The target is a lipocalin-like domain-containing protein from Niabella.

Target sequence: MSIVKHRFSLPQGMIPFLFLCITAGCSKDFFKPYSERIIGRWELYDTNKIGLGSSRIVYSEGSFQFSSDGSFFYTRRSGAQYAGTWRLKKYTVTVTNSEGQQSSEQKHSLLLSATNIEDQQVLAENFDDLNFTGTDRFKAEVSNNFNTVTYKFKRN

Starting binder sequence: SEEERAIAFAYTLYAYIAPVNEEAHKKLKKALKNGNLAEKIAEAIAIVKEYGYEDDEDLKPYMEFLEKYLEKLKKQ

Co-folded model of the target and the binder:
């Protein structure tokens, strides 16, 4: 019968500790402002519309690069390259719950401007609701009275 | 890099003006198609000023950076 004499018999305790440190590191990203969390390169992997009517889908795929200096670079899978800027804004909305109580909720919008460097086609979009869904994932939404288009991104 | 930022900011001036001023749009389109980067930036700045956009609150940060970057390029 094995006994407790080896509860620290090898650096096995370091493996669980490393796992905890990894998870603790992920939770630290939760406290960073969105403008810091979004920096880097992301892939648009899902675009989905919920609701009725037509929606203008400006982005459907590709690589999105957000730089800390406000510059933005977008590359389609075709290789088409766009350059522009990004800007995150916090804004406050009034939310009324099912009990009739009103409260203030903060949301983040993402304004993207991108111009194709060869033919100068402009892609402009304002995502009115951006939320991180994990350390390496975020979703951004464009809504109107009839539908919502949801864009999902994963970090490269 | 500052070069990549300058490219991004120059095309942002273009994207901002294109829907609101067709005459400036046409000049910016030509300016950004011709010349080296310094020449493109110089002409874009001149057009923005010619049409009275230099004090636009939304364009001001891009103009400020581009003017400083252009001056940095002129120093030998």
């Amino acid at each position: 019968m094995s006994i407790v004499k080896h509860r620290f018999s090898l650096p096995q305790g370091m493996i669980p500790f490393l796992f905890l440190c990894i998870t603790a590191g992920c939770s630290k990203d939760f406290f960073k402002p969105y403008s810091e969390r979004i920096i880097g390169r992301w892939e648009l992997y899902d675009t989905n519309k919920i609701g009725l009517g037509s929606s203008r889908i400006v982005y459907s795929e590709g690589s999105f690069q957000f730089s800390s200096d406000g510059s933005f670079f977008y590359t389609r899978r075709s290789g088409a390259q766009y350059a522009g800027t990004w800007r995150l804004k916090k804004y406050t909305v009034t939310v009324t719950n099912s009990e009739g109580q009103q409260s203030s909720e903060q949301k983040h919008s993402l304004l993207l401007s991108a111009t194709n460097i060869e033919d100068q086609q402009v892609l402009a979009e304002n995502f009115d609701d951006l939320n991180f869904t994990g350390t390496d994932r975020f979703k951004a939404e464009v809504s109107n009275n009839f539908n919502t288009v949801t864009y999902k991104f994963k970090r490269n | 890099s500052e070069e990549e930022r300058a490219i991004a900011f120059a095309y942002t001036l273009y994207a901002y003006i294109a829907p609101v001023n067709e005459e400036a749009h046409k000049k910016l389109k030509k300016a950004l198609k011709n010349g080296n980067l310094a020449e493109k930036i110089a002409e874009a700045i001149a057009i923005v000023k010619e049409y009275g956009y230099e004090d636009d609150e939304d364009l001001k940060p891009y103009m400020e950076f581009l003017e400083k970057y252009l001056e940095k390029l002129k120093k030998q």

All structures described here are computed models of the binder with its target, and the binding outcomes are predictions drawn from them rather than measurements.

Step 1 combined E4V and Y14W in the binder's first helix and was predicted to be severely damaging. In the starting design, which served as the template, E4 lay against target F73, while Y14 rested on target T115, Q120 and V122 and hydrogen-bonded to Q120. The variant could not be placed reliably on the target. Tryptophan is bulkier and lacks tyrosine's hydroxyl, but either substitution could have been responsible.

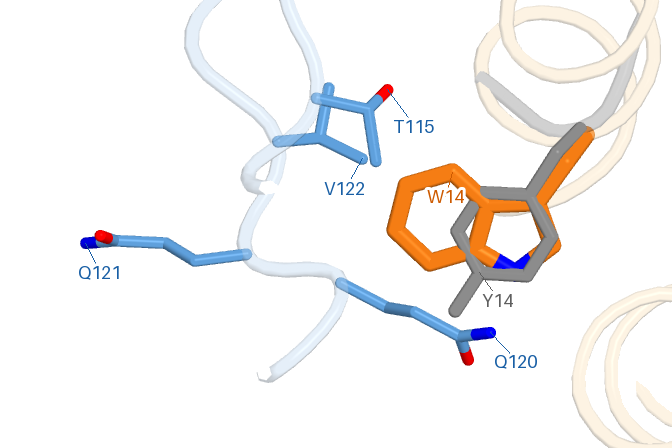
Y14W overlaid on the earlier pose near target T115, Q120, Q121 and V122, with the old side chain in gray, the new one in orange and target residues in blue. Throughout, dashed lines are the polar contacts of just the one model drawn; only those that persist from model to model count as bonds in the text.

With K29T in step 2, predicted affinity was much lower. Binder K29, in the second helix, had leaned on target Q120 and shared a backbone hydrogen bond with it. Threonine left the binding mode uncertain, perhaps because its branched side chain is less comfortable in a helix.

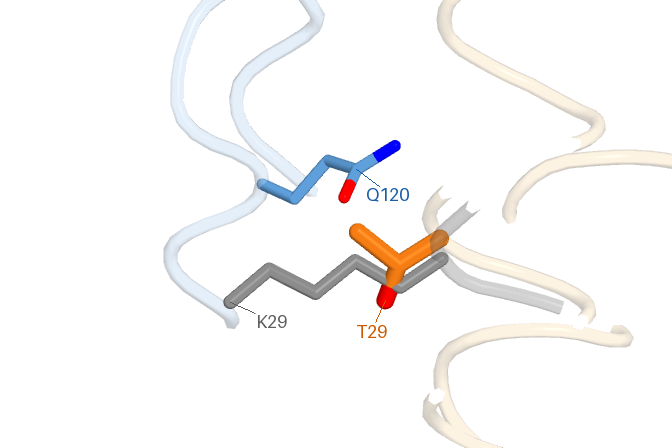
K29T beside target Q120.

Step 3 tried K29E, which was also predicted to be very damaging. No dependable complex emerged to show what became of the contact with target Q120. Reversing the charge near target D119 may have introduced repulsion, although charge could not account for the threonine result.

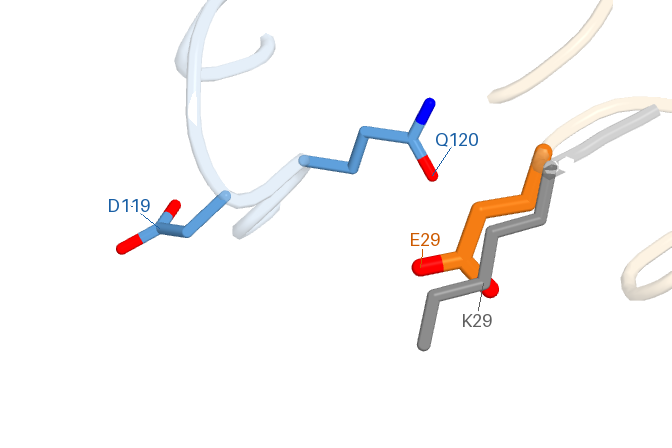
K29E superimposed on the earlier pose, with target D119 and Q120.

Step 4 paired K29S with K68E and was predicted to be advantageous. Binder S29 kept the backbone hydrogen bond to target Q120 and traded lysine's packing for further hydrogen bonding to that residue. A small, unbranched hydroxyl side chain plausibly suited the glutamine's amide. Binder position 68, in the fourth helix, made no lasting target contact before or after, but its contribution could not be separated out. Both substitutions entered the template.

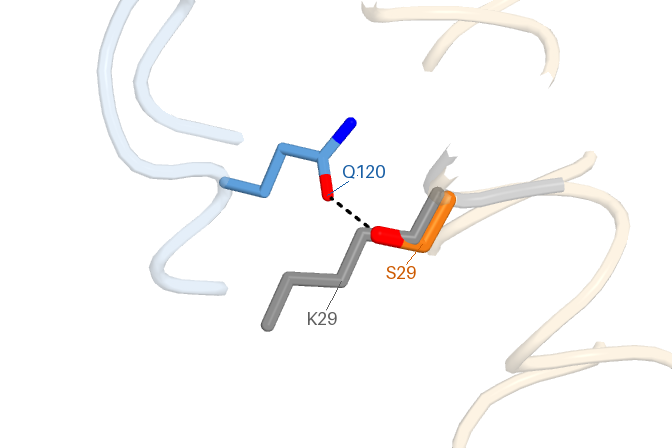
K29S next to target Q120.

In step 5, A8I and L32M together gave a far lower predicted affinity. Binder A8, in the first helix, had sat against target strand residues S71, F73 and G84, whereas L32, in the second, only grazed target Q120. The variant had no trustworthy placement. Crowding by isoleucine where a methyl group had fitted was a likely cause, though it was not isolated.

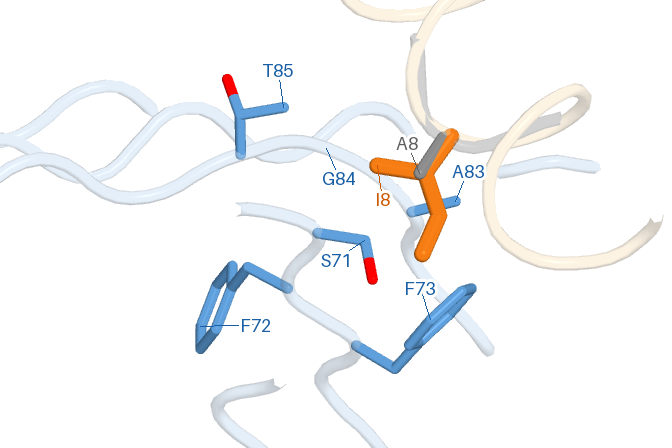
A8I laid onto the earlier pose among target S71, F72, F73, A83, G84 and T85.

R5H, in step 6, was predicted to be highly damaging. Binder R5, in the first helix, had packed against target loop residue D69. Histidine hydrogen-bonded to target D69 and S71 and packed against both of them and F73. However, binder A8 lost target S71, and binder Y11 lost its backbone hydrogen bond to target T115. The local gains seemed to come at the expense of the helix's overall seating, and arginine's positive charge may have better suited the aspartate.

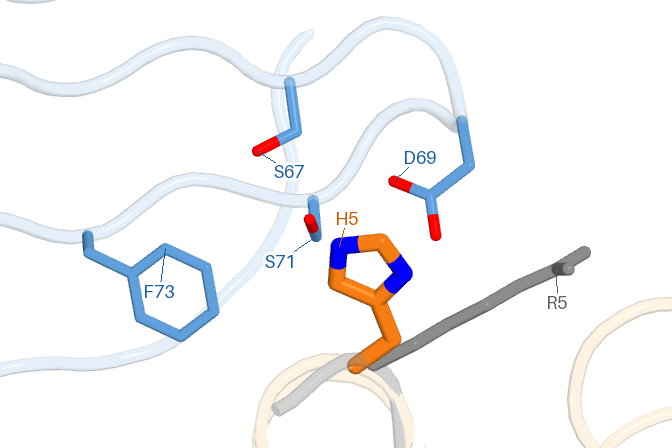
R5H with target S67, D69, S71 and F73, the old binder overlaid on the new pose.

Step 7 introduced R5Y and Y14T, and predicted affinity fell steeply. The pair removed the positive charge beside target D69 and the binder's aromatic ring over target T115, Q120 and V122. Either loss could have mattered, and the modeled complex was too uncertain to distinguish them.

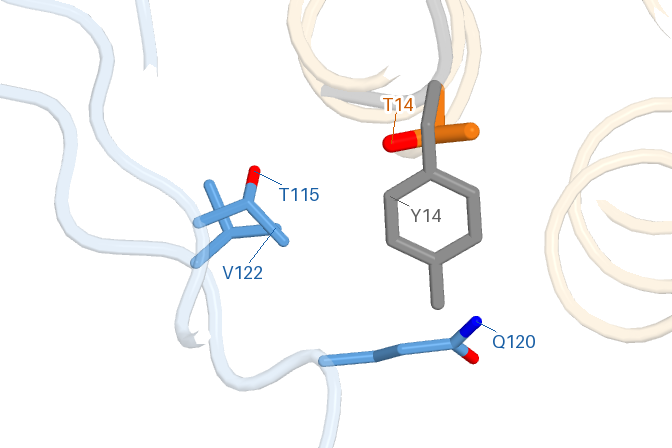
Y14T placed on the earlier pose near target T115, Q120 and V122.

The combination of F9M and L32Q in step 8 was predicted to be strongly damaging. Binder F9, in the first helix, had rested on target T85, and L32 had only brushed target Q120. No convincing binding mode remained. Flexible methionine may have been a poor replacement for a flat ring, or glutamine may have weakened the binder's own hydrophobic packing.

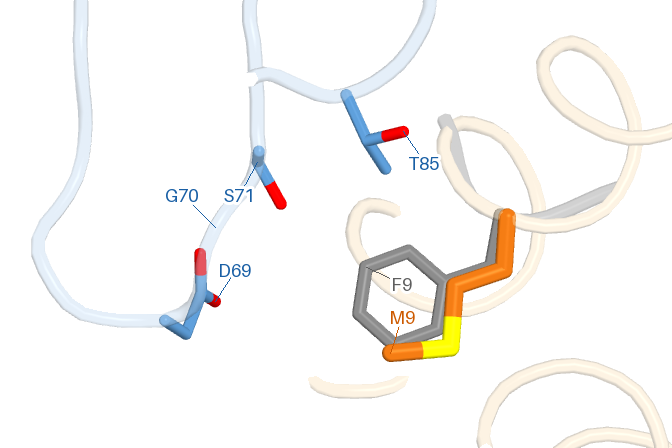
F9M near target D69, G70, S71 and T85.

Step 9, E4M with Y62T, had a much lower predicted affinity. Binder M4 still packed against target F73, but T62, in the fourth helix, lost the contact tyrosine had made with target T85. The first helix's contacts also shifted: binder R5 formed a salt bridge with target D69, I7 reached target I117, and A8 reached target A83. As with R5H, A8 lost target S71 and Y11 lost its backbone hydrogen bond to target T115. This recurrence suggested that those contacts marked a favorable seating.

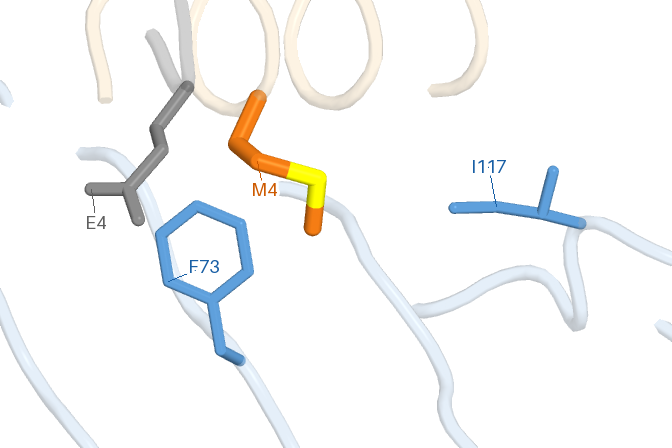
E4M with target F73 and I117.

Y14D alone, in step 10, was predicted to be severely damaging. Where tyrosine had covered target T115, Q120 and V122, aspartate scarcely reached T115 and Q120. Binder Y11 picked up target A83, and binder A15 exchanged target V122 for S113 and A114, while binder S29 lost its backbone hydrogen bond to target Q120. A short, charged side chain apparently could not fill this partly hydrophobic patch or keep its neighbors in place.

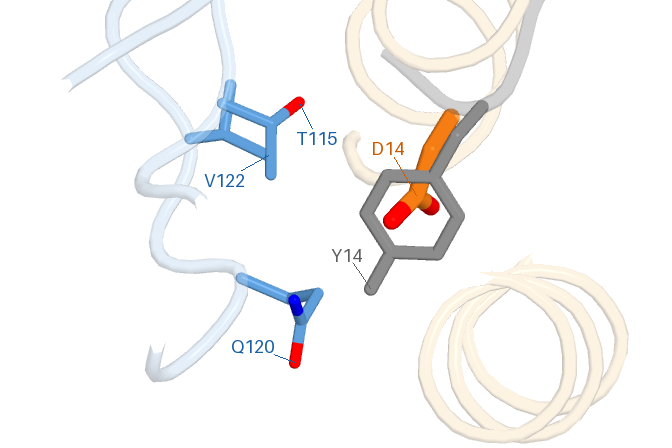
Y14D facing target T115, Q120 and V122.

For Y11D in step 11, predicted affinity was far lower. Binder Y11, in the first helix, had lain across target T115 and I117 and shared a backbone hydrogen bond with T115. The variant had no well-defined position on the target, probably because aspartate offered little nonpolar surface to the isoleucine and the threonine's methyl group.

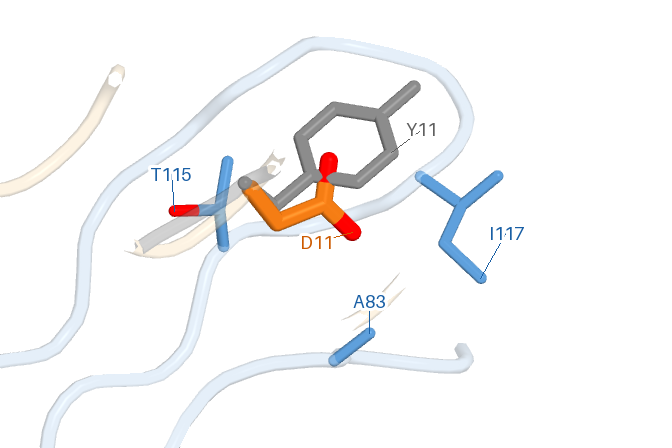
Y11D superimposed on the earlier pose by target A83, T115 and I117.

Step 12 brought together T12N and S29L and was predicted to be very damaging. Binder T12, in the first helix, had packed against target T85 and hydrogen-bonded to it, including to its backbone. Binder S29 had hydrogen-bonded to target Q120. Asparagine has a different geometry and leucine has no polar group, so both sites may have suffered, but no reliable complex was available to show this.

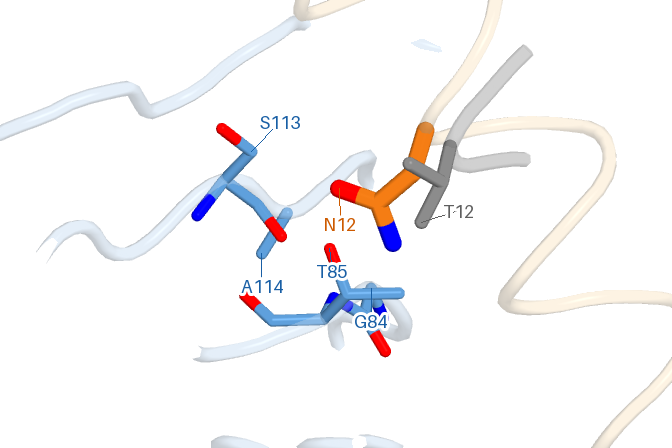
T12N near target G84, T85, S113 and A114.

In step 13, A8M lowered predicted affinity sharply. Alanine's close fit against target S71, F73 and G84 gave way to an uncertain binding mode. This single substitution strengthened the inference from A8I that binder position 8 had little room, even for a flexible hydrophobic side chain.

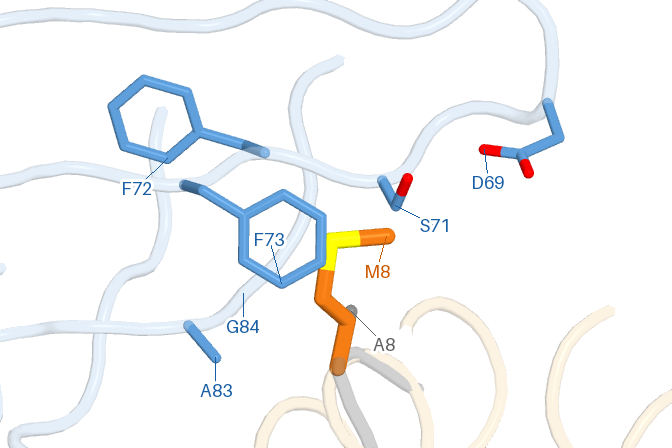
A8M overlaid on the earlier pose among target D69, S71, F72, F73, A83 and G84.

Step 14 tested Y14W with L32K, a pair predicted to be highly damaging. Binder Y14 had packed against target T115, Q120 and V122, with L32 at the fringe of Q120, and the variant could not be positioned with confidence. Tryptophan had now fared badly with different partners, hinting at a poor fit, although a charge replacing leucine might also have disturbed the binder's fold.

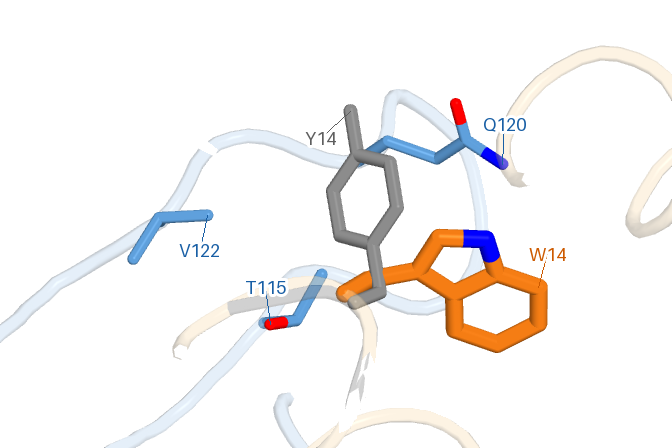
Y14W laid onto the earlier pose beside target T115, Q120 and V122.

Predicted affinity was much lower for K33N in step 15. Binder K33, a helical turn beyond S29, had packed against target Q120, and the variant yielded no credible complex. Asparagine is shorter, uncharged and less favorable in helices, but the modest original contact did not by itself explain so large an effect.

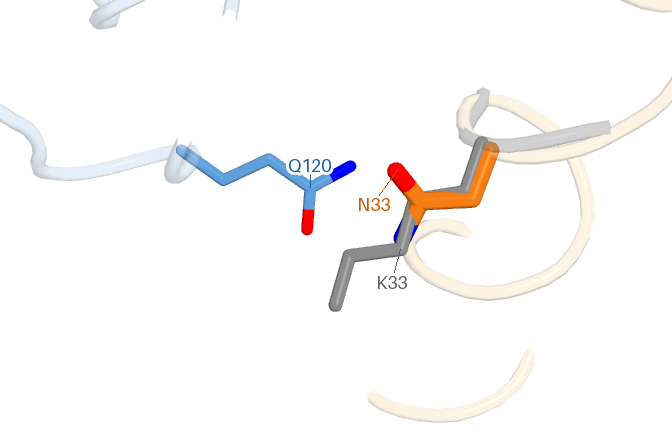
K33N placed on the earlier pose next to target Q120.

Step 16 made A15K, which was predicted to be strongly damaging. Binder A15, in the first helix, had met target V122 with its methyl group. With lysine the placement became unreliable, presumably because a long, charged side chain could not be accommodated against this hydrophobic strand residue.

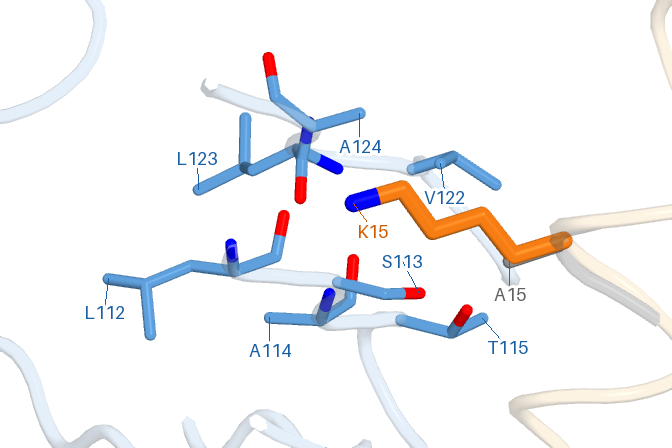
A15K overlaid on the earlier pose with target L112, S113, A114, T115, V122, L123 and A124.

Y11R and Y14H, combined in step 17, brought a large drop in predicted affinity. The binder's tyrosines had jointly covered target T115, I117, Q120 and V122, and no clear binding mode survived their replacement. More polar side chains probably suited this surface poorly, in line with the aspartate variants, though neither substitution could be blamed individually.

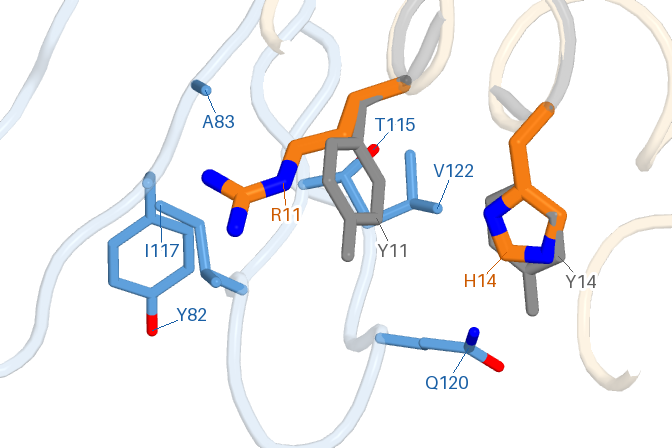
Y11R and Y14H superimposed on the earlier pose near target Y82, A83, T115, I117, Q120 and V122.

In step 18, E4N gave a higher predicted affinity. Binder N4 packed against target F73 as glutamate had, and binder Y11 gained a contact with target A83. A shorter, neutral polar side chain may have sat more easily beside the aromatic ring. The earlier valine and methionine variants had carried other substitutions, so they did not settle whether polarity was needed. E4N was carried into the template.

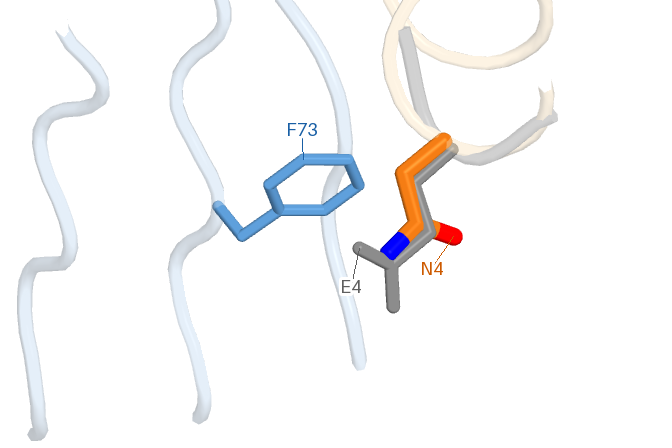
E4N beside target F73.

Step 19 combined F9Y with E43F and was predicted to be advantageous. Binder Y9 retained the packing on target T85 and added a hydrogen bond to the backbone of target D69, while binder A8 lost its contact with target G84. The added hydroxyl offered a plausible explanation, since it supplied a polar link without sacrificing the ring. Binder position 43, in the third helix, had no persistent target contact in either form, but an indirect contribution remained possible. Both substitutions were kept.

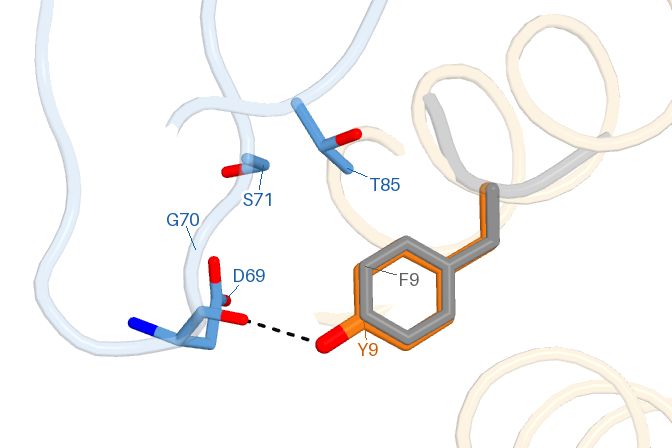
F9Y with target D69, G70, S71 and T85.

The design from step 19 was the best overall, carrying E4N, F9Y, K29S, E43F and K68E. Its predicted affinity was far higher than that of the starting design, and its interface was modeled with confidence.

Final binder sequence: SEENRAIAYAYTLYAYIAPVNEEAHKKLSKALKNGNLAEKIAFAIAIVKEYGYEDDEDLKPYMEFLEEYLEKLKKQ

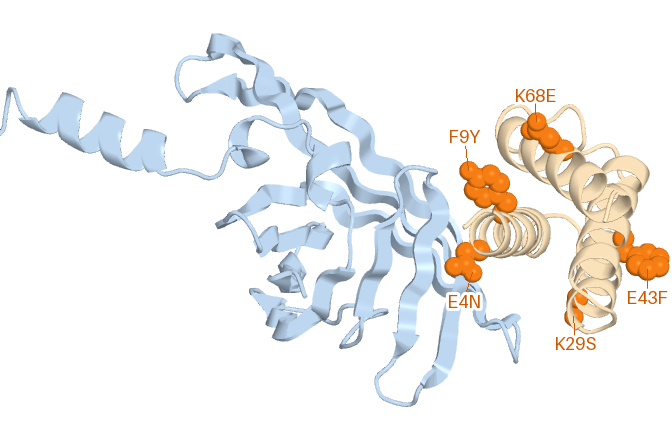
The whole final complex, with the target in pale blue, the binder in pale orange and side chains that differ from the start as orange spheres.

The predictions favored a binder whose first helix lay closely along the target's strands. Small residues suited the closest approaches: binder A8 against target S71 and F73, and binder A15 against target V122. Tyrosines suited the broader surfaces, with binder Y11 over target A83, T115 and I117, and Y14 over target T115, Q120 and V122. Target T85 was held by the hydrogen bonds of binder T12 and the rings of Y9 and Y62. Around the edges, the favored binder residues were a neutral N4 by target F73, R5 and the hydroxyl of Y9 by target D69, and a small polar S29 with a long K33 by target Q120. Support for binder positions 9, 12 and 62, and for serine at 29, came only from paired substitutions.

The predictions argued against enlarging binder positions 8 or 15, replacing the tyrosines at 11 or 14 with charged residues, putting histidine at 5, threonine or glutamate at 29, or asparagine at 33. They also disfavored variants that gained new contacts while giving up the hydrogen bonds to target T115 or Q120.